User: The target is ThiS, a sulfur carrier protein from Veillonella, and the binder is a nanobody.

Target sequence: MEIIVNGESKLVVSNQLSVILDALGYTGKRFVVELNGVIISKETYTTTVLTAADRLEIVSFVGGG

Starting nanobody: DVQLVESGGGLVQPGGSLRLSCAASESNFSLYKMAWYRQGPGEQRELVAVIFASGFEVYADSVKGRFTISRDNAKNMVYLLMSNLRPEDTAVYYCNRNENSPWGQGTQVTVSS

The predicted pose of the binder on its target:
């Protein structure tokens, strides 16, 4: 299904937020997720289910390179 | 095509304050998170602060407690209030919605005695 991540369409194979975040590379890092204008707490990532055209805004403070 | 115009930079002494402004030409501005980034001499661009569409604010540890991000969706504006400035805050400051969007020219902040 297609969702919108940081303003760009992404094709994902799961509807579970935790799996989607892992596939996008958001693992083991400090990051913040907003789904359709609502901040999602880390404790609910495994129980949050997305549908097509859902909007994710994600930010991570990754150490500089 | 999105355009971003940063302003409000300048020369300030250590401990001083500045307020940066960002004008965004975007019809869906209220749907996006907006962020301030900075790039010091010879350094990579780094994320400084984020304000989400919900109004949720996130800060880099290096600026937490000193900088405040805000937005005005009616005017398509983002602001960064910088207080207790230090020489290491010297950089070109940029606003953007994410790192993949085109960058503006930035606004230079120089903290020096």
């Amino acid at each position: 299904m297609e969702i919108i991540v940081n303003g760009e369409s992404k094709l994902v194979v799961s509807n579970q937020l935790s799996v989607i975040l892992d596939a996008l590379g958001y693992t083991g890092k400090r990051f913040v997720v907003e789904l359709n204008g609502v901040i999602i707490s880390k404790e609910t990532y495994t129980t949050t289910v997305l549908t097509a055209a859902d909007r994710l805004e994600i930010v991570s403070f990754v150490g500089g390179g | 095509d999105v355009q971003l115009v940063e302003s409000g930079g300048g020369l300030v002494q250590p401990g001083g304050s500045l307020r940066l402004s960002c004008a965004a030409s975007e019809s869906n501005f209220s749907l996006y998170k907006m962020a301030w980034y900075r790039q010091g001499p010879g350094e990579q661009r780094e994320l400084v602060a984020v304000i989400f569409a919900s109004g949720f604010e996130v800060y880099a540890d290096s600026v937490k407690g000193r900088f405040t991000i805000s937005r005005d969706n009616a005017k398509n504006m983002v602001y960064l209030l910088m207080s207790n400035l230090r020489p290491e805050d010297t950089a070109v400051y940029y606003c953007n919605r994410n790192e993949n969007s085109p960058w503006g020219q930035g606004t230079q902040v120089t903290v020096s005695s």

Where do they meet?

Advisor: Mainly on target strands bearing hydrophobic Val32 and Val59 and acidic Glu34 and Glu57, with Asn6, Ile39 and Phe61 in adjoining loops. Numbering is sequential along each chain, with no antibody scheme. All structures and outcomes here are predictions, not measurements.

User: The starting design is our template. What about arginine in place of Tyr32, with histidine in place of Asn98?

Advisor: Tyr32, in CDR1, grazes target Arg55 and Glu57; Asn98, in CDR3, hydrogen-bonds to the target backbone at Asn6. The mutant is a better predicted binder and becomes the template. Arg32 forms a salt bridge with Glu57 and hydrogen-bonds to the Asn6 backbone, while His98 rests against Asn6. The new charge pair plausibly outweighs having Arg55 nearby, though the two mutations share the result.

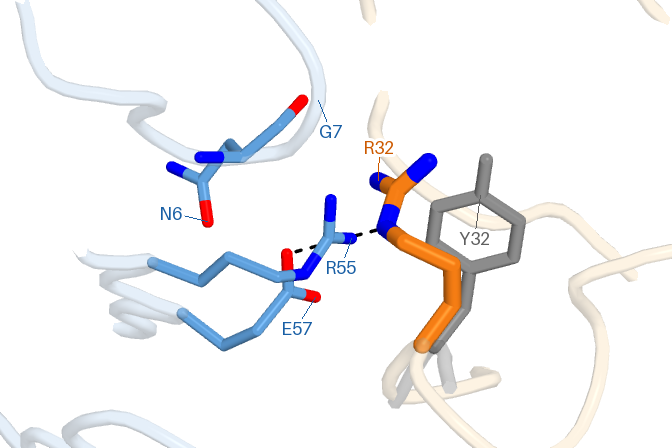
Arginine (orange) in place of Tyr32 (gray), with target Asn6, Gly7, Arg55 and Glu57 (blue). Each close-up shows one of several predicted models, with close polar atoms joined by dashes; the discussion ignores those that don't recur across predictions.

User: And methionine in place of Leu31, with leucine in place of Phe52?

Advisor: Leu31 only brushes target Arg55 and Glu57, whereas Phe52, in CDR2, lies against target Val32, Glu34, Ile39, Glu57 and Val59. This pair ranks far worse. Met31 finds no lasting contact, Leu52 keeps only Glu34, and Arg32 loses its hydrogen bond to Asn6. Leucine probably cannot cover the surface the ring does.

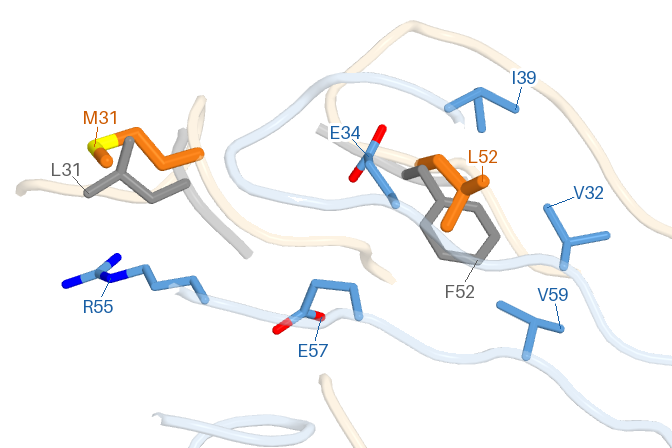
Leucine in place of Phe52 and methionine in place of Leu31, with target Val32, Glu34, Ile39, Arg55, Glu57 and Val59.

User: What about tyrosine in place of Phe52, with isoleucine in place of Tyr59?

Advisor: Phe52 sits at the heart of the site, while the binder's Tyr59 just skims target Phe61. The change is computed to be strongly unfavorable. No reliable binding arrangement emerges, so contacts cannot tell us why.

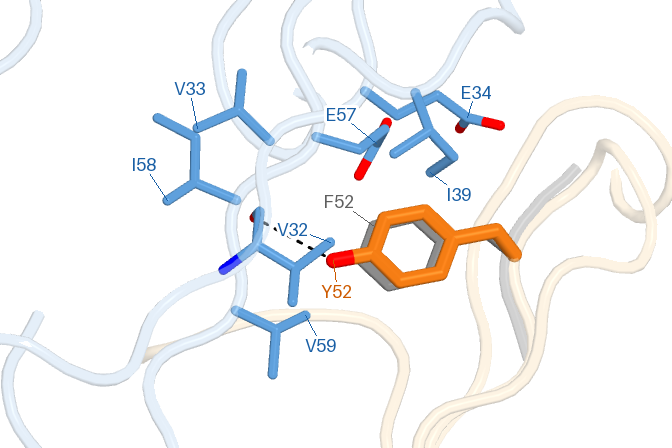
Tyrosine in place of Phe52, with target residues including Val32, Glu34, Ile39, Glu57 and Val59.

User: How does leucine in place of Phe52 do alone?

Advisor: It replaces the ring spanning the target's hydrophobic patch and both glutamates, and the mutant is a much poorer predicted binder. Leu52 again reaches only Glu34. Binder Val58 gains contact with target Val59, but Arg32 loses its links to Asn6 and Glu57. This mutation suffices for a large loss, perhaps because the ring also positions the neighboring loop.

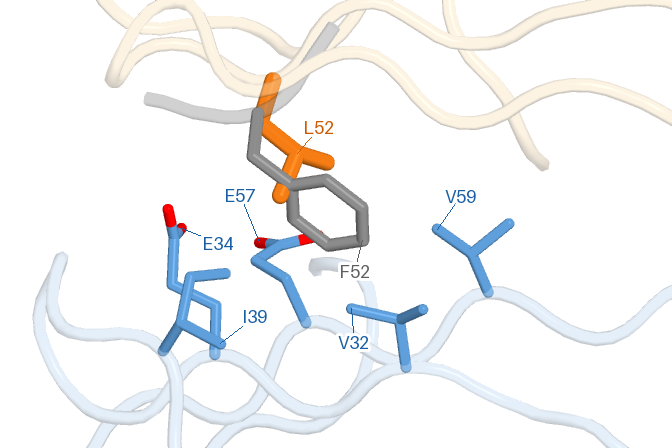
Leucine in place of Phe52, with target Val32, Glu34, Ile39, Glu57 and Val59.

User: Suppose we put tyrosine in place of Phe52 and asparagine in place of His98.

Advisor: Phe52 covers the central patch, and His98 leans on target Asn6. The mutant ranks worse. Yet Tyr52 keeps the ring's contacts and adds hydrogen bonds to the target backbone at Val32 and Val59, while Asn98 regains its bond to Asn6. Burying a hydroxyl may cost more than it returns, or His98 may be missed. Since tyrosine can fit here, losing Tyr59 may have contributed to the earlier, larger drop.

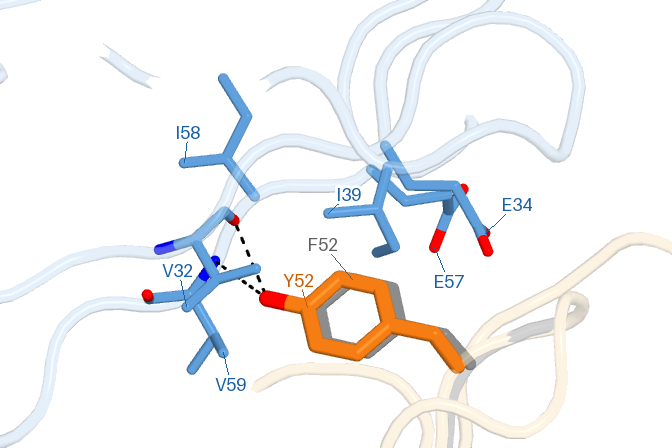
Tyrosine in place of Phe52, with target Val32, Glu34, Ile39, Glu57, Ile58 and Val59.

User: What about glycine in place of Leu31, with arginine in place of Lys33?

Advisor: Leu31 is peripheral, near target Arg55. Lys33, also in CDR1, hydrogen-bonds to target Asn6, makes a salt bridge and a backbone hydrogen bond with Glu57, and lies along Ile58 and Val59. The prediction is highly unfavorable. Gly31 has no steady partner, Arg33 holds only Glu57, and Arg32 loses Asn6 and Glu57. New hydrogen bonds, from His98 to Glu57 and Asn100 to target Glu8, do not compensate. Arginine may be too bulky, or glycine may loosen the loop.

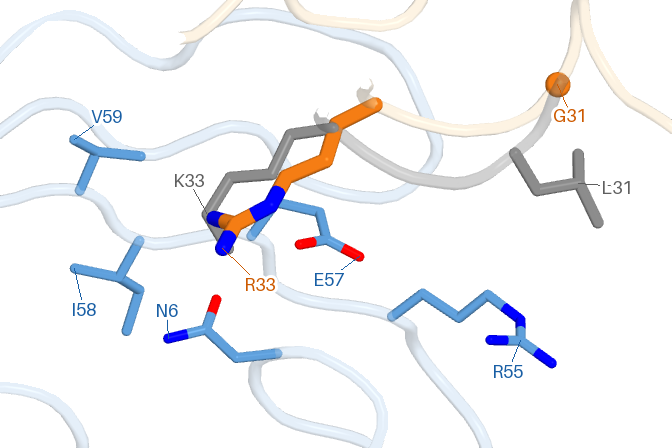
Arginine in place of Lys33 and glycine in place of Leu31, with target Asn6, Arg55, Glu57, Ile58 and Val59.

User: And lysine in place of Arg32, with leucine in place of Phe56?

Advisor: Arg32 links target Asn6 and Glu57; Phe56, in CDR2, covers target Val32 and Ile39. A much poorer predicted binder results. Lys32 hardly reaches Glu57, and Leu56 retains only Ile39. Lysine lacks arginine's forked hydrogen-bonding tip and leucine lacks the broad ring, so either could be responsible.

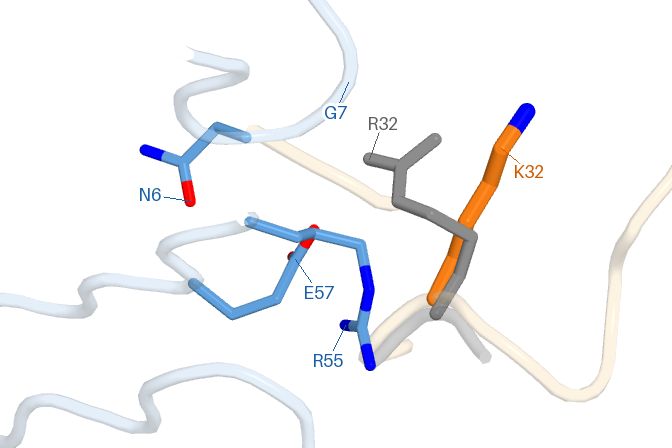
Lysine in place of Arg32, with target Asn6, Gly7, Arg55 and Glu57.

User: What happens with glutamate in place of Lys33 and histidine in place of Ser54?

Advisor: Lys33 pairs with target Glu57, and Ser54, in CDR2, hydrogen-bonds to target Glu34, partly through the backbone. The mutant ranks far worse, with no dependable model of the complex. Glutamate would likely repel Glu57, and histidine might crowd Glu34.

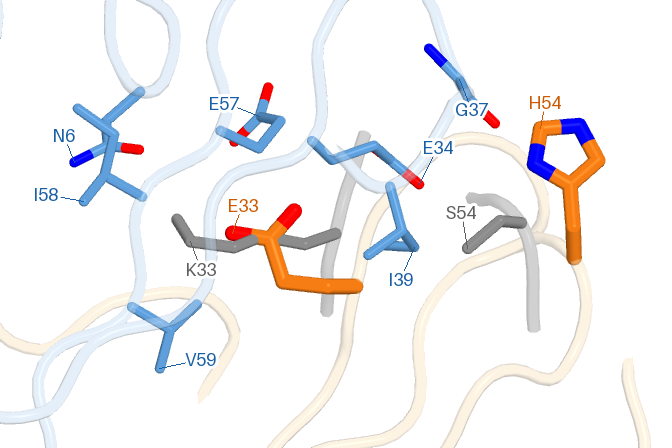
Glutamate in place of Lys33 and histidine in place of Ser54, with target residues including Asn6, Glu34 and Glu57.

User: How about arginine in place of Lys33, with isoleucine in place of Phe52?

Advisor: Both original residues contact target Glu57 and Val59. Replacing them is computed to be very unfavorable, and the nanobody cannot be placed with confidence. The result is consistent with the earlier losses at both positions but does not separate them.

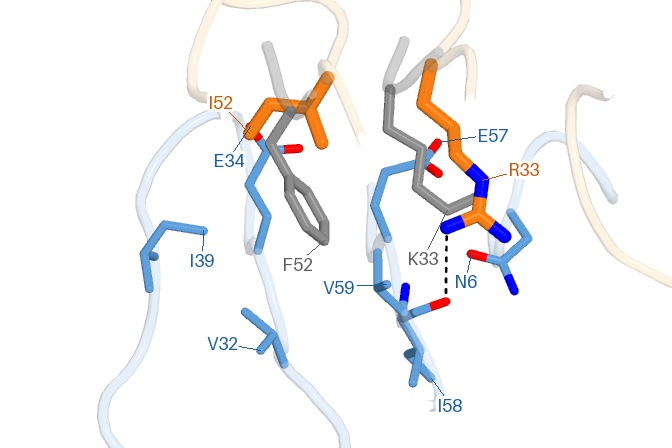
Arginine in place of Lys33 and isoleucine in place of Phe52, with target residues including Val32, Glu57 and Val59.

User: And valine in place of Ser54, with arginine in place of Asn100?

Advisor: Ser54 bonds to target Glu34; Asn100, in CDR3, has no regular partner. This is a far poorer predicted binder. Val54 keeps the backbone bond and touches target Ile39, but the hydroxyl's bond is gone, as is one from binder Ala53 to Glu34. Arg100 gains a salt bridge with target Glu8. Leaving a carboxylate short of hydrogen bonds plausibly costs more than that bridge supplies.

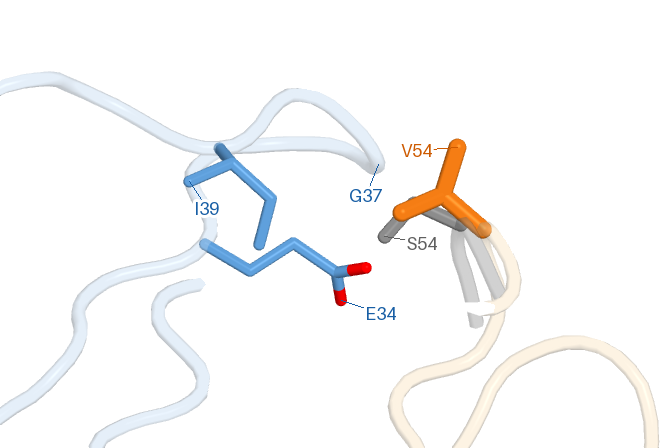
Valine in place of Ser54, with target Glu34, Gly37 and Ile39.

User: What about glycine in place of Ser101?

Advisor: Ser101, in CDR3, makes no sustained contact with the target. The mutation is computed to be favorable, and this mutant is the new template. Gly101 makes none either, so contacts do not explain the gain; glycine might ease the loop's conformation.

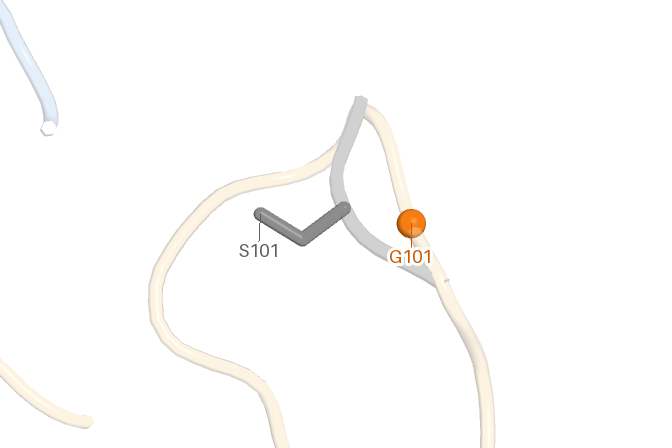
Glycine in place of Ser101, with no target residue close enough to draw.

User: Then arginine in place of Lys33, with methionine in place of Val50?

Advisor: Lys33 holds target Asn6 and Glu57, while Val50, in CDR2, sits against target Val59 and Phe61. The mutant ranks much worse and yields no trustworthy complex. Two larger side chains may overcrowd the area around Val59.

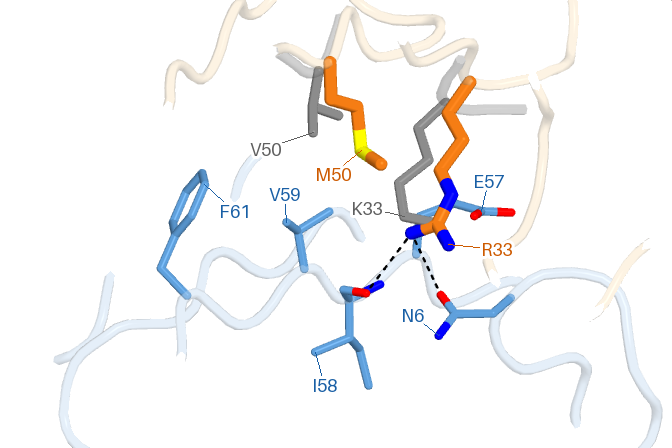
Arginine in place of Lys33 and methionine in place of Val50, with target Asn6, Glu57, Ile58, Val59 and Phe61.

User: What about asparagine in place of Lys33, with valine in place of Phe56?

Advisor: Lys33 runs along the target's Glu57 strand, and Phe56 covers target Val32 and Ile39. The computed effect is sharply unfavorable. Asn33 makes just a hydrogen bond to Glu57, Val56 keeps only Ile39, and Arg32 loses its partners. The nanobody shifts, bringing its Tyr37 and Gln44 against the target's C-terminal stretch. The shorter side chains probably cannot hold the original placement.

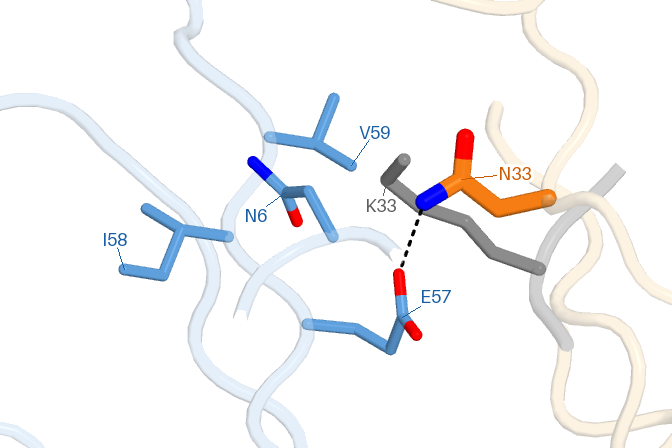
Asparagine in place of Lys33, with target Asn6, Glu57, Ile58 and Val59.

User: And arginine in place of Leu31, with lysine in place of Glu99?

Advisor: In this template Leu31 rests against target Arg55, and Glu99, in CDR3, brushes target Gly65. The mutant ranks better and takes over as the template. Its contacts do not show why: Arg31 sits near the like-charged Arg55, and Lys99 has no stable partner. The added positive charge may suit the acidic site at longer range.

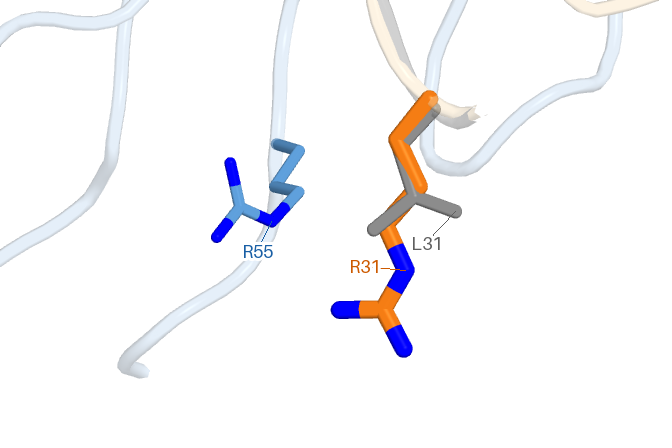
Arginine in place of Leu31, with target Arg55.

User: What if we restore tyrosine in place of Arg32?

Advisor: Arg32 has its salt bridge with target Glu57 and its hydrogen bond to the Asn6 backbone. The reversion is a much poorer predicted binder. Tyr32 merely grazes target Gly7 and Glu57. As the only mutation, it shows that arginine matters in this template, probably through those two bonds.

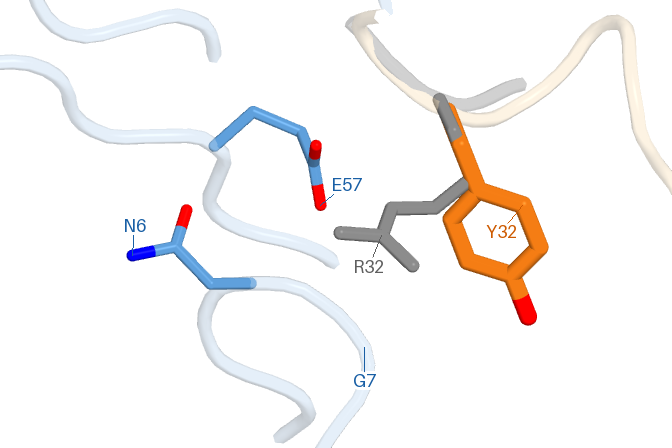
Tyrosine in place of Arg32, with target Asn6, Gly7 and Glu57.

User: And alanine in place of Arg32, with leucine in place of Phe52?

Advisor: Arg32 ties target Asn6 to Glu57, and Phe52 covers the central patch. Together the mutations rank far worse. Ala32 has no lasting contact, Leu52 keeps only Glu34, and Lys33 loses part of its hold on Glu57 and Ile58. Binder Val58 picks up target Val32 and binder Asp61 pairs with target Arg30, apparently too little to replace two anchors.

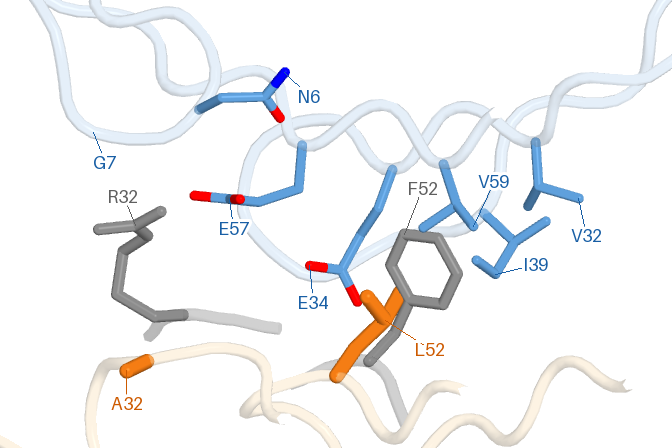
Leucine in place of Phe52 and alanine in place of Arg32, with target residues including Asn6, Val32, Glu34, Glu57 and Val59.

User: Which design comes out best overall?

Advisor: The template carrying Arg31, Arg32, His98, Lys99 and Gly101. It is a far better predicted binder than the start, with a confidently modelled interface.

Its sequence: DVQLVESGGGLVQPGGSLRLSCAASESNFSRRKMAWYRQGPGEQRELVAVIFASGFEVYADSVKGRFTISRDNAKNMVYLLMSNLRPEDTAVYYCNRHKNGPWGQGTQVTVSS

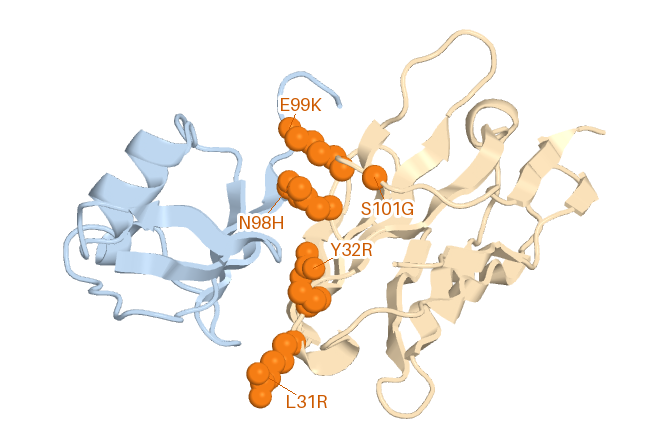
The final complex, target pale blue and nanobody pale orange, with side chains that differ from the start as orange spheres.

User: So what does this target want from a binder?

Advisor: The predictions favor an aromatic center flanked by partners for the two glutamates. The binder's Phe52 covers target Val32, Ile39 and Val59, supported by Phe56 and Val50, while binder Leu47, Val58 and Ala60 meet target Phe61. Arg32 and Lys33 engage target Glu57 and Asn6, with His98 alongside Asn6. Small, polar Ser54 and the Ala53 backbone supply hydrogen bonds to target Glu34. At the edge, the predictions also favor Gly101, and Arg31 together with Lys99, for reasons the contacts leave open.

They disfavor leucine at binder position 52 and tyrosine at 32, each seen in isolation. Every mutant replacing Lys33, Ser54 or Phe56 also ranks far worse, though always with a second mutation. Avoid assuming that lysine and arginine are interchangeable here, or trading central contacts for new ones at the rim.